# Design review of a minibinder against a Nocardia jiangxiensis SCP2 protein

The target was an SCP2 sterol-binding domain-containing protein from Nocardia jiangxiensis, or possibly one domain of it.

Target sequence: MHAAGEFPQLGEGRASGEGEFLRSAQARWDRPGHRRAVSFLSEQGAAAEQFRAEWALVFVADSLEPDALRNLAVDYEFHIDDSVARMRISDGRAEITTGTSEIPATAVLRSDAATVGAIAGGRLTVTDAVMHGRIRPEGDPEALQTLLTLLNTQVKSLVAQVGGPERSGTA

Its site was largely helical, combining aromatic and aliphatic side chains with several charged ones. The binder was a 75-residue, three-helix minibinder.

Starting design: MSLKKMKERLIKIAKMGIKNLEEKKKNGTFTEEDKDVLDFLLDMEKDLENAGKNEEIVVSHYNNIMKKIIKGEKQ

Backbone model:
Amino acid sequence: MHAAGEFPQLGEGRASGEGEFLRSAQARWDRPGHRRAVSFLSEQGAAAEQFRAEWALVFVADSLEPDALRNLAVDYEFHIDDSVARMRISDGRAEITTGTSEIPATAVLRSDAATVGAIAGGRLTVTDAVMHGRIRPEGDPEALQTLLTLLNTQVKSLVAQVGGPERSGTA
Amino acid sequence: MSLKKMKERLIKIAKMGIKNLEEKKKNGTFTEEDKDVLDFLLDMEKDLENAGKNEEIVVSHYNNIMKKIIKGEKQ
């Protein structure tokens, strides 16, 4: 005999502590403030764009293929409006940290949050951004060429991941 | 990507956002929207740290939200 109209919201755990955590977390996720924050962060506007730009850089760095990084030992600095981040590539890994360093970066990219957001959203390519002065590269030309190649490849992957599962090969 | 790497990325994102909001408090530009964002980021960091056996569910929840935010879709 089944209870009519009842549906479990969360899985049935052996330990009540696990179920209590999930129920509490679900309640937090359903709060109007939580929903407002997500809605705001998804809007256009300088403040939301700044958060998204910094977070997109983290996503890109974590998406870099280890094989593409294997023989690289290089340090890049990104200026997105007033924010500074460093991307250090070594031992087949890329790490993002905030702030400047006393050690000079091999190359620097200067841009703004709106540009980075457009790139992450697939509305602008890295190449076009550079060509139109929306990304301003400085430093070692070989390091810059390497970085732009990595970004072009990985931004396409990021756009595909966040854009969802669409097939576009039939045109 | 591993669950551990996704969790670490989300925590890094939370910490960066909290830092930016602390700057806004110091500059006197902190808004009502910023309060909602701060509460969201603090919840995210705390939920990820306290998830325990629920790590996959919590990471999946926040990772899906972050992907939508980075894409810039309106809700």

All structures and binding outcomes here were predicted by computer rather than measured. Each variant was made from the incumbent, the best design up to that point, and compared with it. Mutations always refer to the binder.

1. L41Q and H61N replaced a leucine lying against target W55 and a histidine against target W29. The pair made for essentially unchanged predicted binding, and the starting design stayed. Binder Q41 met target F51 instead, while N61 kept the histidine's partner, suggesting that neither original side chain was essential.

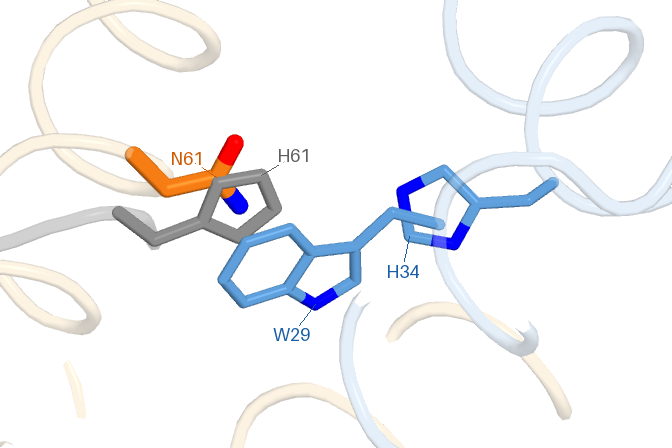
H61N is shown with the old side chain gray, the new one orange, and target W29 and H34 blue. Dashes in these pictures mark polar contacts in a single prediction; the description keeps to bonds found in a majority of the models.

2. D36E lengthened a helix 2 aspartate that touched target A37 and formed a salt bridge with target R36. It appeared to have no real effect on modelled binding and was set aside. The glutamate lost A37 but kept the salt bridge, which probably made the two acids interchangeable.

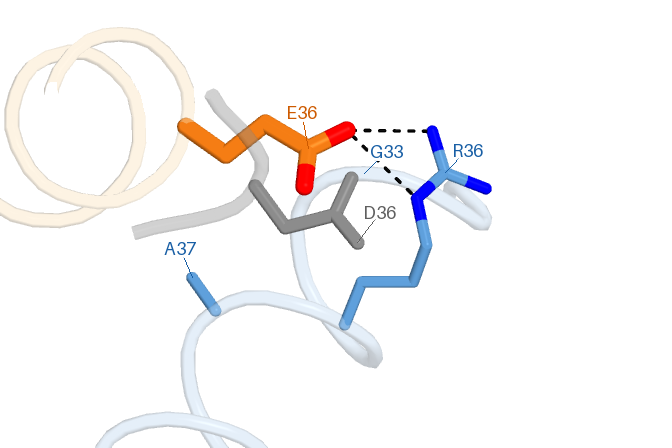
D36E is shown beside target G33, R36 and A37.

3. D36Y and F40V changed that same aspartate and a phenylalanine resting on target H34, A37, V38 and L41. For this binder, the pair greatly hindered predicted binding and was dropped. The tyrosine reached target F40 but lost the salt bridge, and the smaller valine lost target H34. Either the missing charge or the reduced bulk could have been responsible.

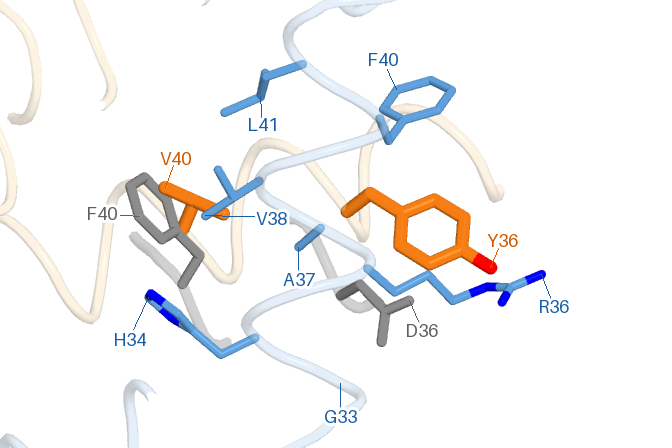
D36Y and F40V are shown with target H34, R36, A37, V38, F40 and L41.

4. H61K put lysine in place of the helix 3 histidine touching target W29. In this variant, the binder's computed hold was about the same, so the incumbent stood. Lysine also contacted W29, plausibly because its methylene groups can lie along an indole ring.

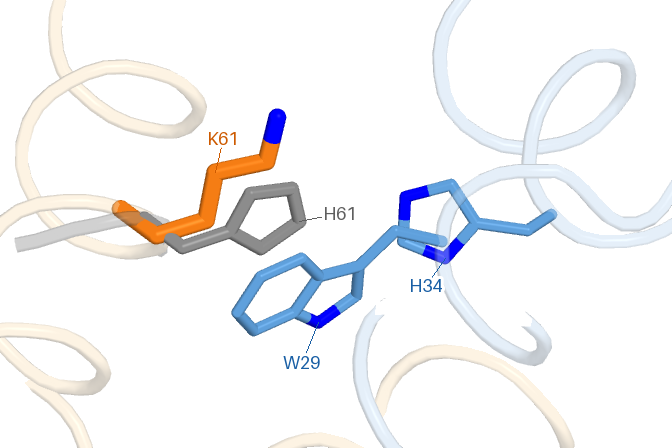
H61K is shown next to target W29 and H34.

5. K5E altered a helix 1 lysine with no stable target contact, and D47E an aspartate that paired with target R28 and hydrogen-bonded to target W29. With both applied, binding was expected to persist unchanged, and neither was kept. Binder E5 found no partner, while E47 preserved both interactions, probably through its retained carboxylate. Binder K53 lost its salt bridge to target E18 at no evident net cost.

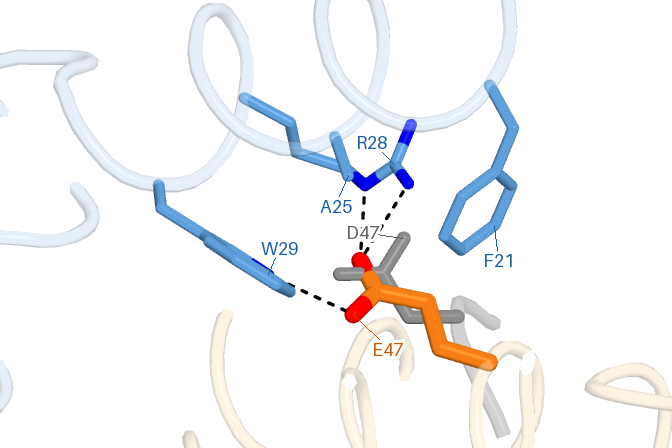
D47E is shown among target F21, A25, R28 and W29.

6. I65S and K67Y replaced helix 3 residues that touched target V38 and V162, respectively. The predicted verdict was severe impairment, and both were discarded. The binder could not be placed reliably, leaving its new contacts unknown. Serine may have removed needed hydrophobic packing, or tyrosine may have crowded the target's loop.

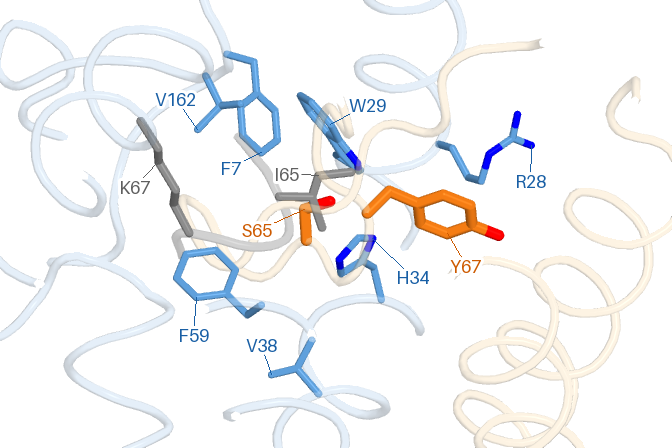
I65S and K67Y are shown with target W29, H34, V38, F59 and V162.

7. Y62K removed a tyrosine that contacted target W29 and H34 and hydrogen-bonded to the former, while Q75R changed the terminal glutamine grazing target V38 and S42. Against the target, they made for a far worse predicted binder and were rejected. No dependable bound arrangement emerged. Losing the ring and its hydrogen bond seemed the likelier cause, although neither mutation was tested alone.

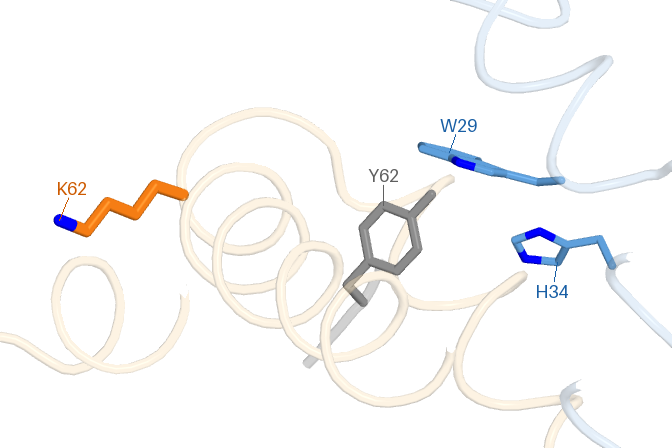
Y62K is overlaid on the earlier design's pose, beside target W29 and H34.

8. K53N replaced a loop lysine paired with target E18, and I69Y an isoleucine nestled against target L41, R52 and W55. Together they appeared to impair modelled binding severely and were not retained. The binding geometry was too uncertain to read. Tyrosine may have been too large for that space, though removing the lysine's charge could also have mattered.

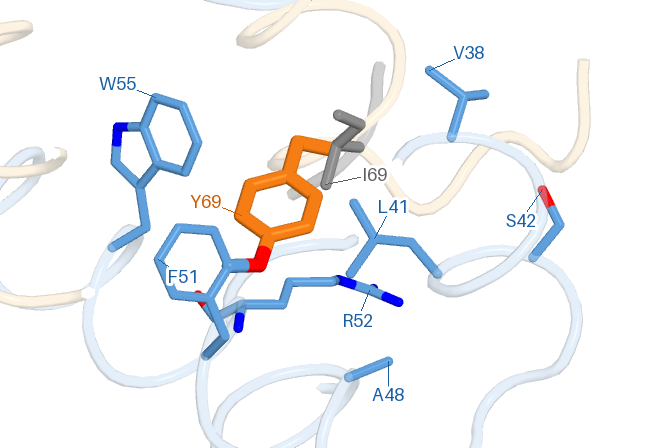
I69Y is shown among target L41, S42, F51, R52 and W55.

9. H61K, at the histidine beside target W29, was combined with I70V, which trimmed an isoleucine touching target W55, A56 and F59. The pair helped predicted binding, and this variant became the incumbent. Both new side chains kept those partners. Since H61K alone had been neutral, the gain pointed to I70V, by itself or together with the lysine. Valine may have fitted more comfortably, but the contacts did not explain the gain.

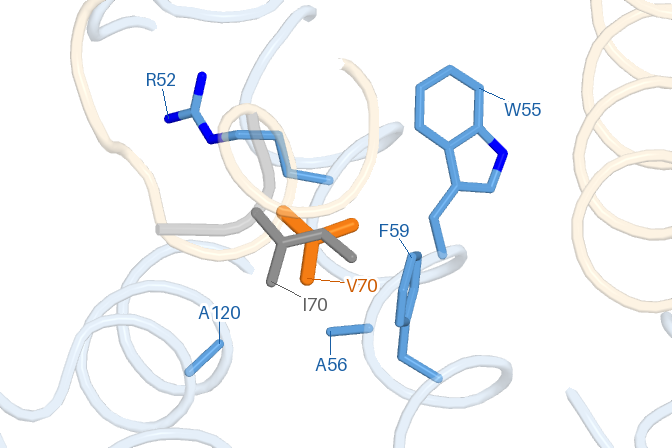
I70V is shown with target R52, W55, A56, F59 and A120.

10. K12H changed a helix 1 lysine that touched target V58 and formed a salt bridge with target D62, and E33F a glutamate lying on target F40. In this variant, the computed hold was weaker, so the incumbent remained. Histidine kept V58 but exchanged the salt bridge for a hydrogen bond, while phenylalanine still met target F40. The lost charge pairing was a plausible cause, though E33F could not be excluded.

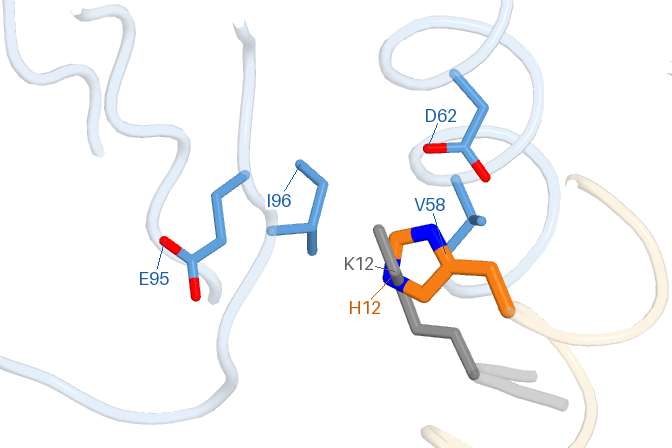
K12H is shown near target V58, D62, E95 and I96.

11. M16V shortened a methionine lying on target V58 and T98, and L41Y enlarged the leucine against target W55. With these applied, binding was expected to stay about level, and neither was adopted. Valine only brushed the target, whereas tyrosine met target F51 and hydrogen-bonded to W55. A loss and a gain may have cancelled, or both positions may simply have been tolerant.

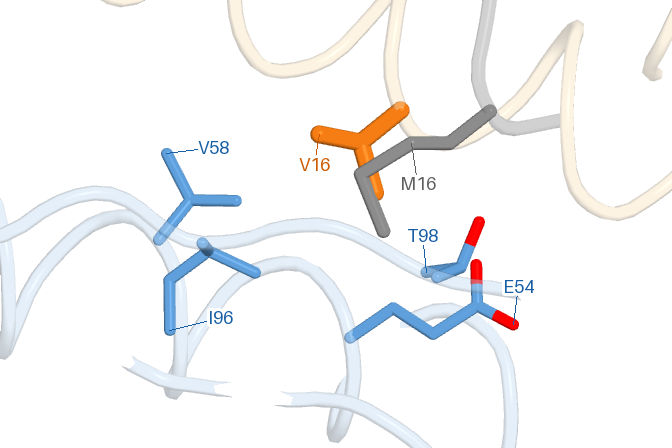
M16V is shown with target E54, V58, I96 and T98.

12. M1N replaced the first residue, which touched target D62, and N63F an asparagine in marginal contact with target F59. The computed verdict was impairment, and both were left behind. Binder N1 had no lasting partner, and F63 only skimmed target Q161. The variant probably gave up useful packing while adding a ring with little to bury against.

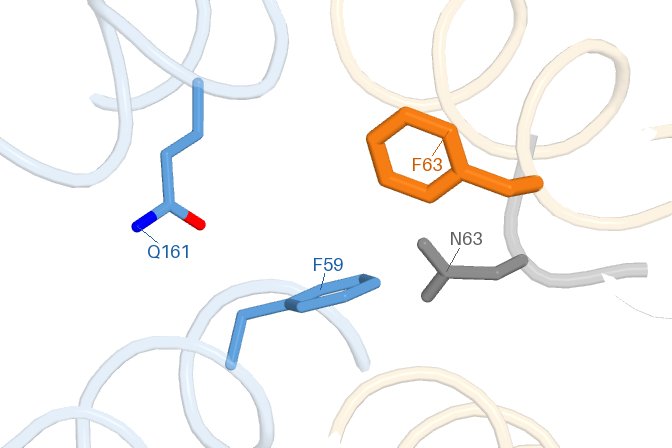
N63F is shown beside target F59 and Q161.

13. K67T shortened a helix 3 lysine that lay against target F59 in the incumbent. It made for a better predicted binder and was carried forward with H61K and I70V. Threonine contacted target G163 instead. A compact, uncharged side chain may have suited this glycine-containing loop, where the backbone is open to close approach.

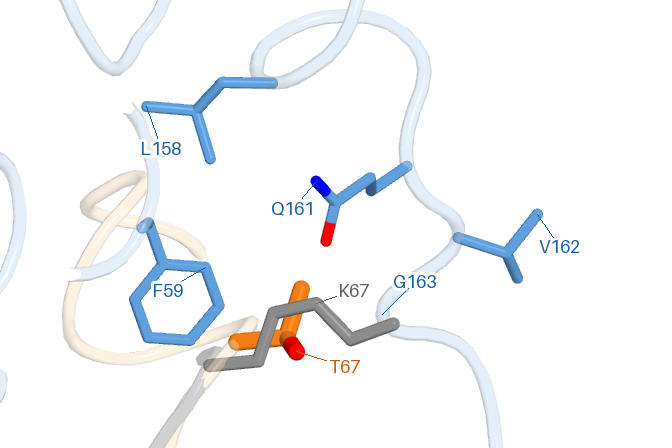
K67T is shown with target F59, L158, Q161, V162 and G163.

14. I69V took one carbon from the isoleucine contacting target L41, R52 and W55. It appeared to have no appreciable effect on predicted binding and was not kept. Valine reached the same residues, suggesting that a slightly smaller branched side chain was sufficient.

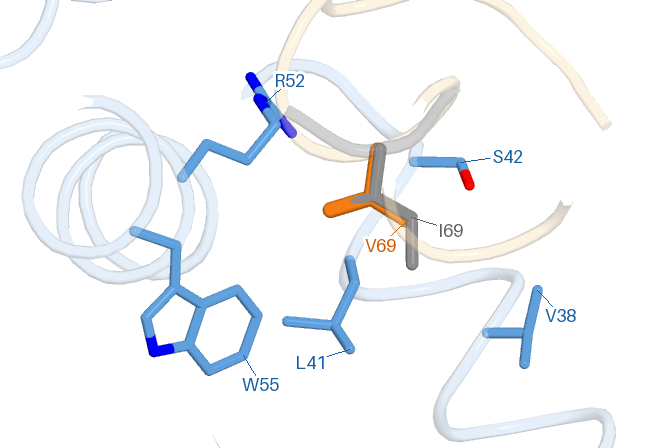
I69V is shown among target V38, L41, S42, R52 and W55.

15. E33S and D36E changed the glutamate on target F40 and the aspartate against target R36 and A37. The pair was binding-neutral in the prediction, leaving the incumbent in place. Serine still touched F40, and the new glutamate kept the R36 salt bridge, which probably preserved what mattered locally. Hydrogen bonds gained from helix 1 to target E54 and W55 brought no net benefit.

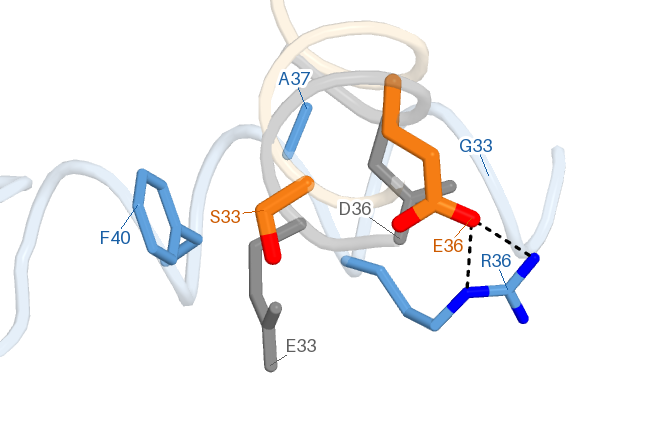
E33S and D36E are shown with target G33, R36, A37 and F40.

16. I13L altered an isoleucine against target W55, V58 and F59, and E73I a tail glutamate without a persistent partner. In this variant, the modelled hold was essentially unchanged, and neither mutation was taken up. Leucine kept those contacts and added a backbone hydrogen bond to W55, while binder I73 only grazed target S42. The two isomers apparently covered the hydrophobic patch about equally well.

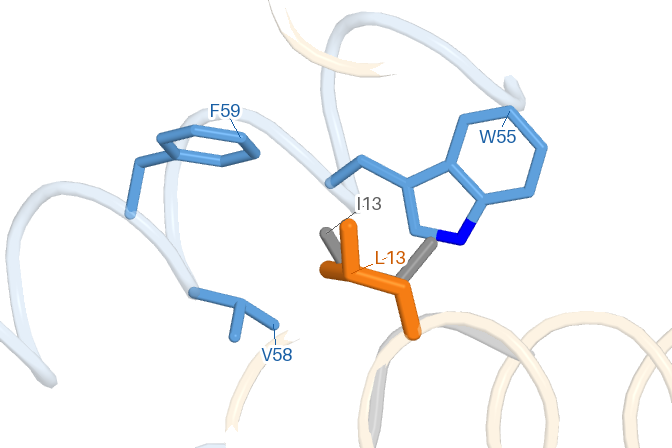
I13L is shown against target W55, V58 and F59.

17. E32P replaced a glutamate near the start of helix 2 that had no regular contact with the target. The predicted verdict was no change, and the incumbent stood. Proline likewise stayed clear of the target and was probably tolerated because a helix's first turn does not need its backbone amide hydrogens for helical bonding.

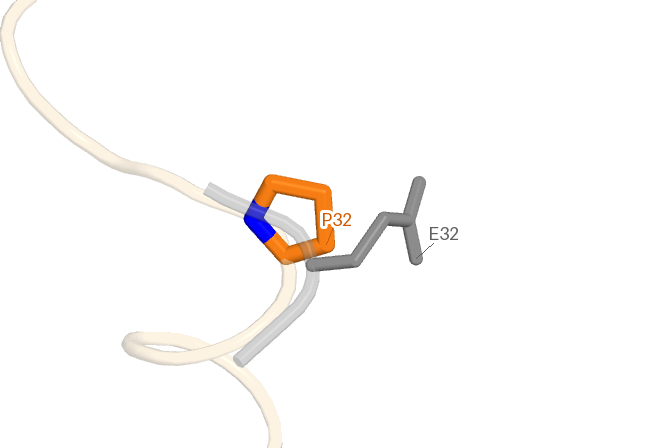
E32P is shown with no target residue near enough to draw.

The best design overall was variant 13, carrying H61K, K67T and I70V. It was predicted to bind far better than the starting design, and its interface was modelled with confidence.

Final design: MSLKKMKERLIKIAKMGIKNLEEKKKNGTFTEEDKDVLDFLLDMEKDLENAGKNEEIVVSKYNNIMTKIVKGEKQ

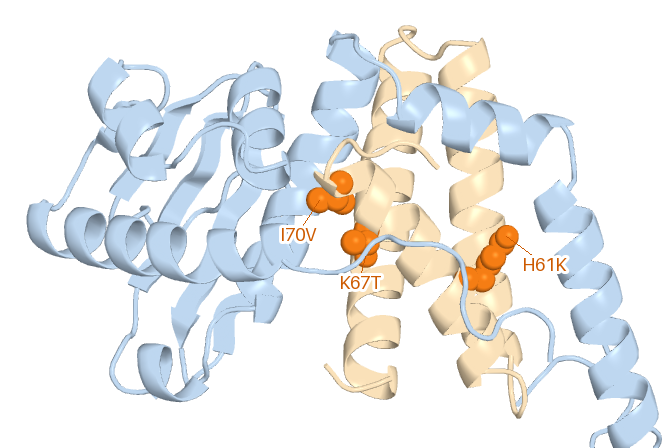
The final complex is shown with the target pale blue, the binder pale orange and the mutated side chains as orange spheres.

The predictions favored a hydrophobic core with compact side chains toward the end of helix 3. Binder I13, M66, I69 and V70 gathered around target W55, while binder V37, F40 and I65 covered the target helix bearing V38 and L41. Valine was preferred at binder position 70, at least alongside K61, and threonine at 67. Position 69 accepted isoleucine or valine, position 13 isoleucine or leucine, and positions 41 and 61 more varied chemistry.

Around that core, the favored design kept binder Y62 against target W29, acids at 36 and 47 facing target R36 and R28, and lysine at 12 facing target D62. Either aspartate or glutamate served at the acidic positions. The predictions argued most strongly against tyrosine at binder positions 36, 67 or 69, loss of the rings at 40 or 62, and serine at 65. Each of those cautions came from a double mutation, so none was established alone.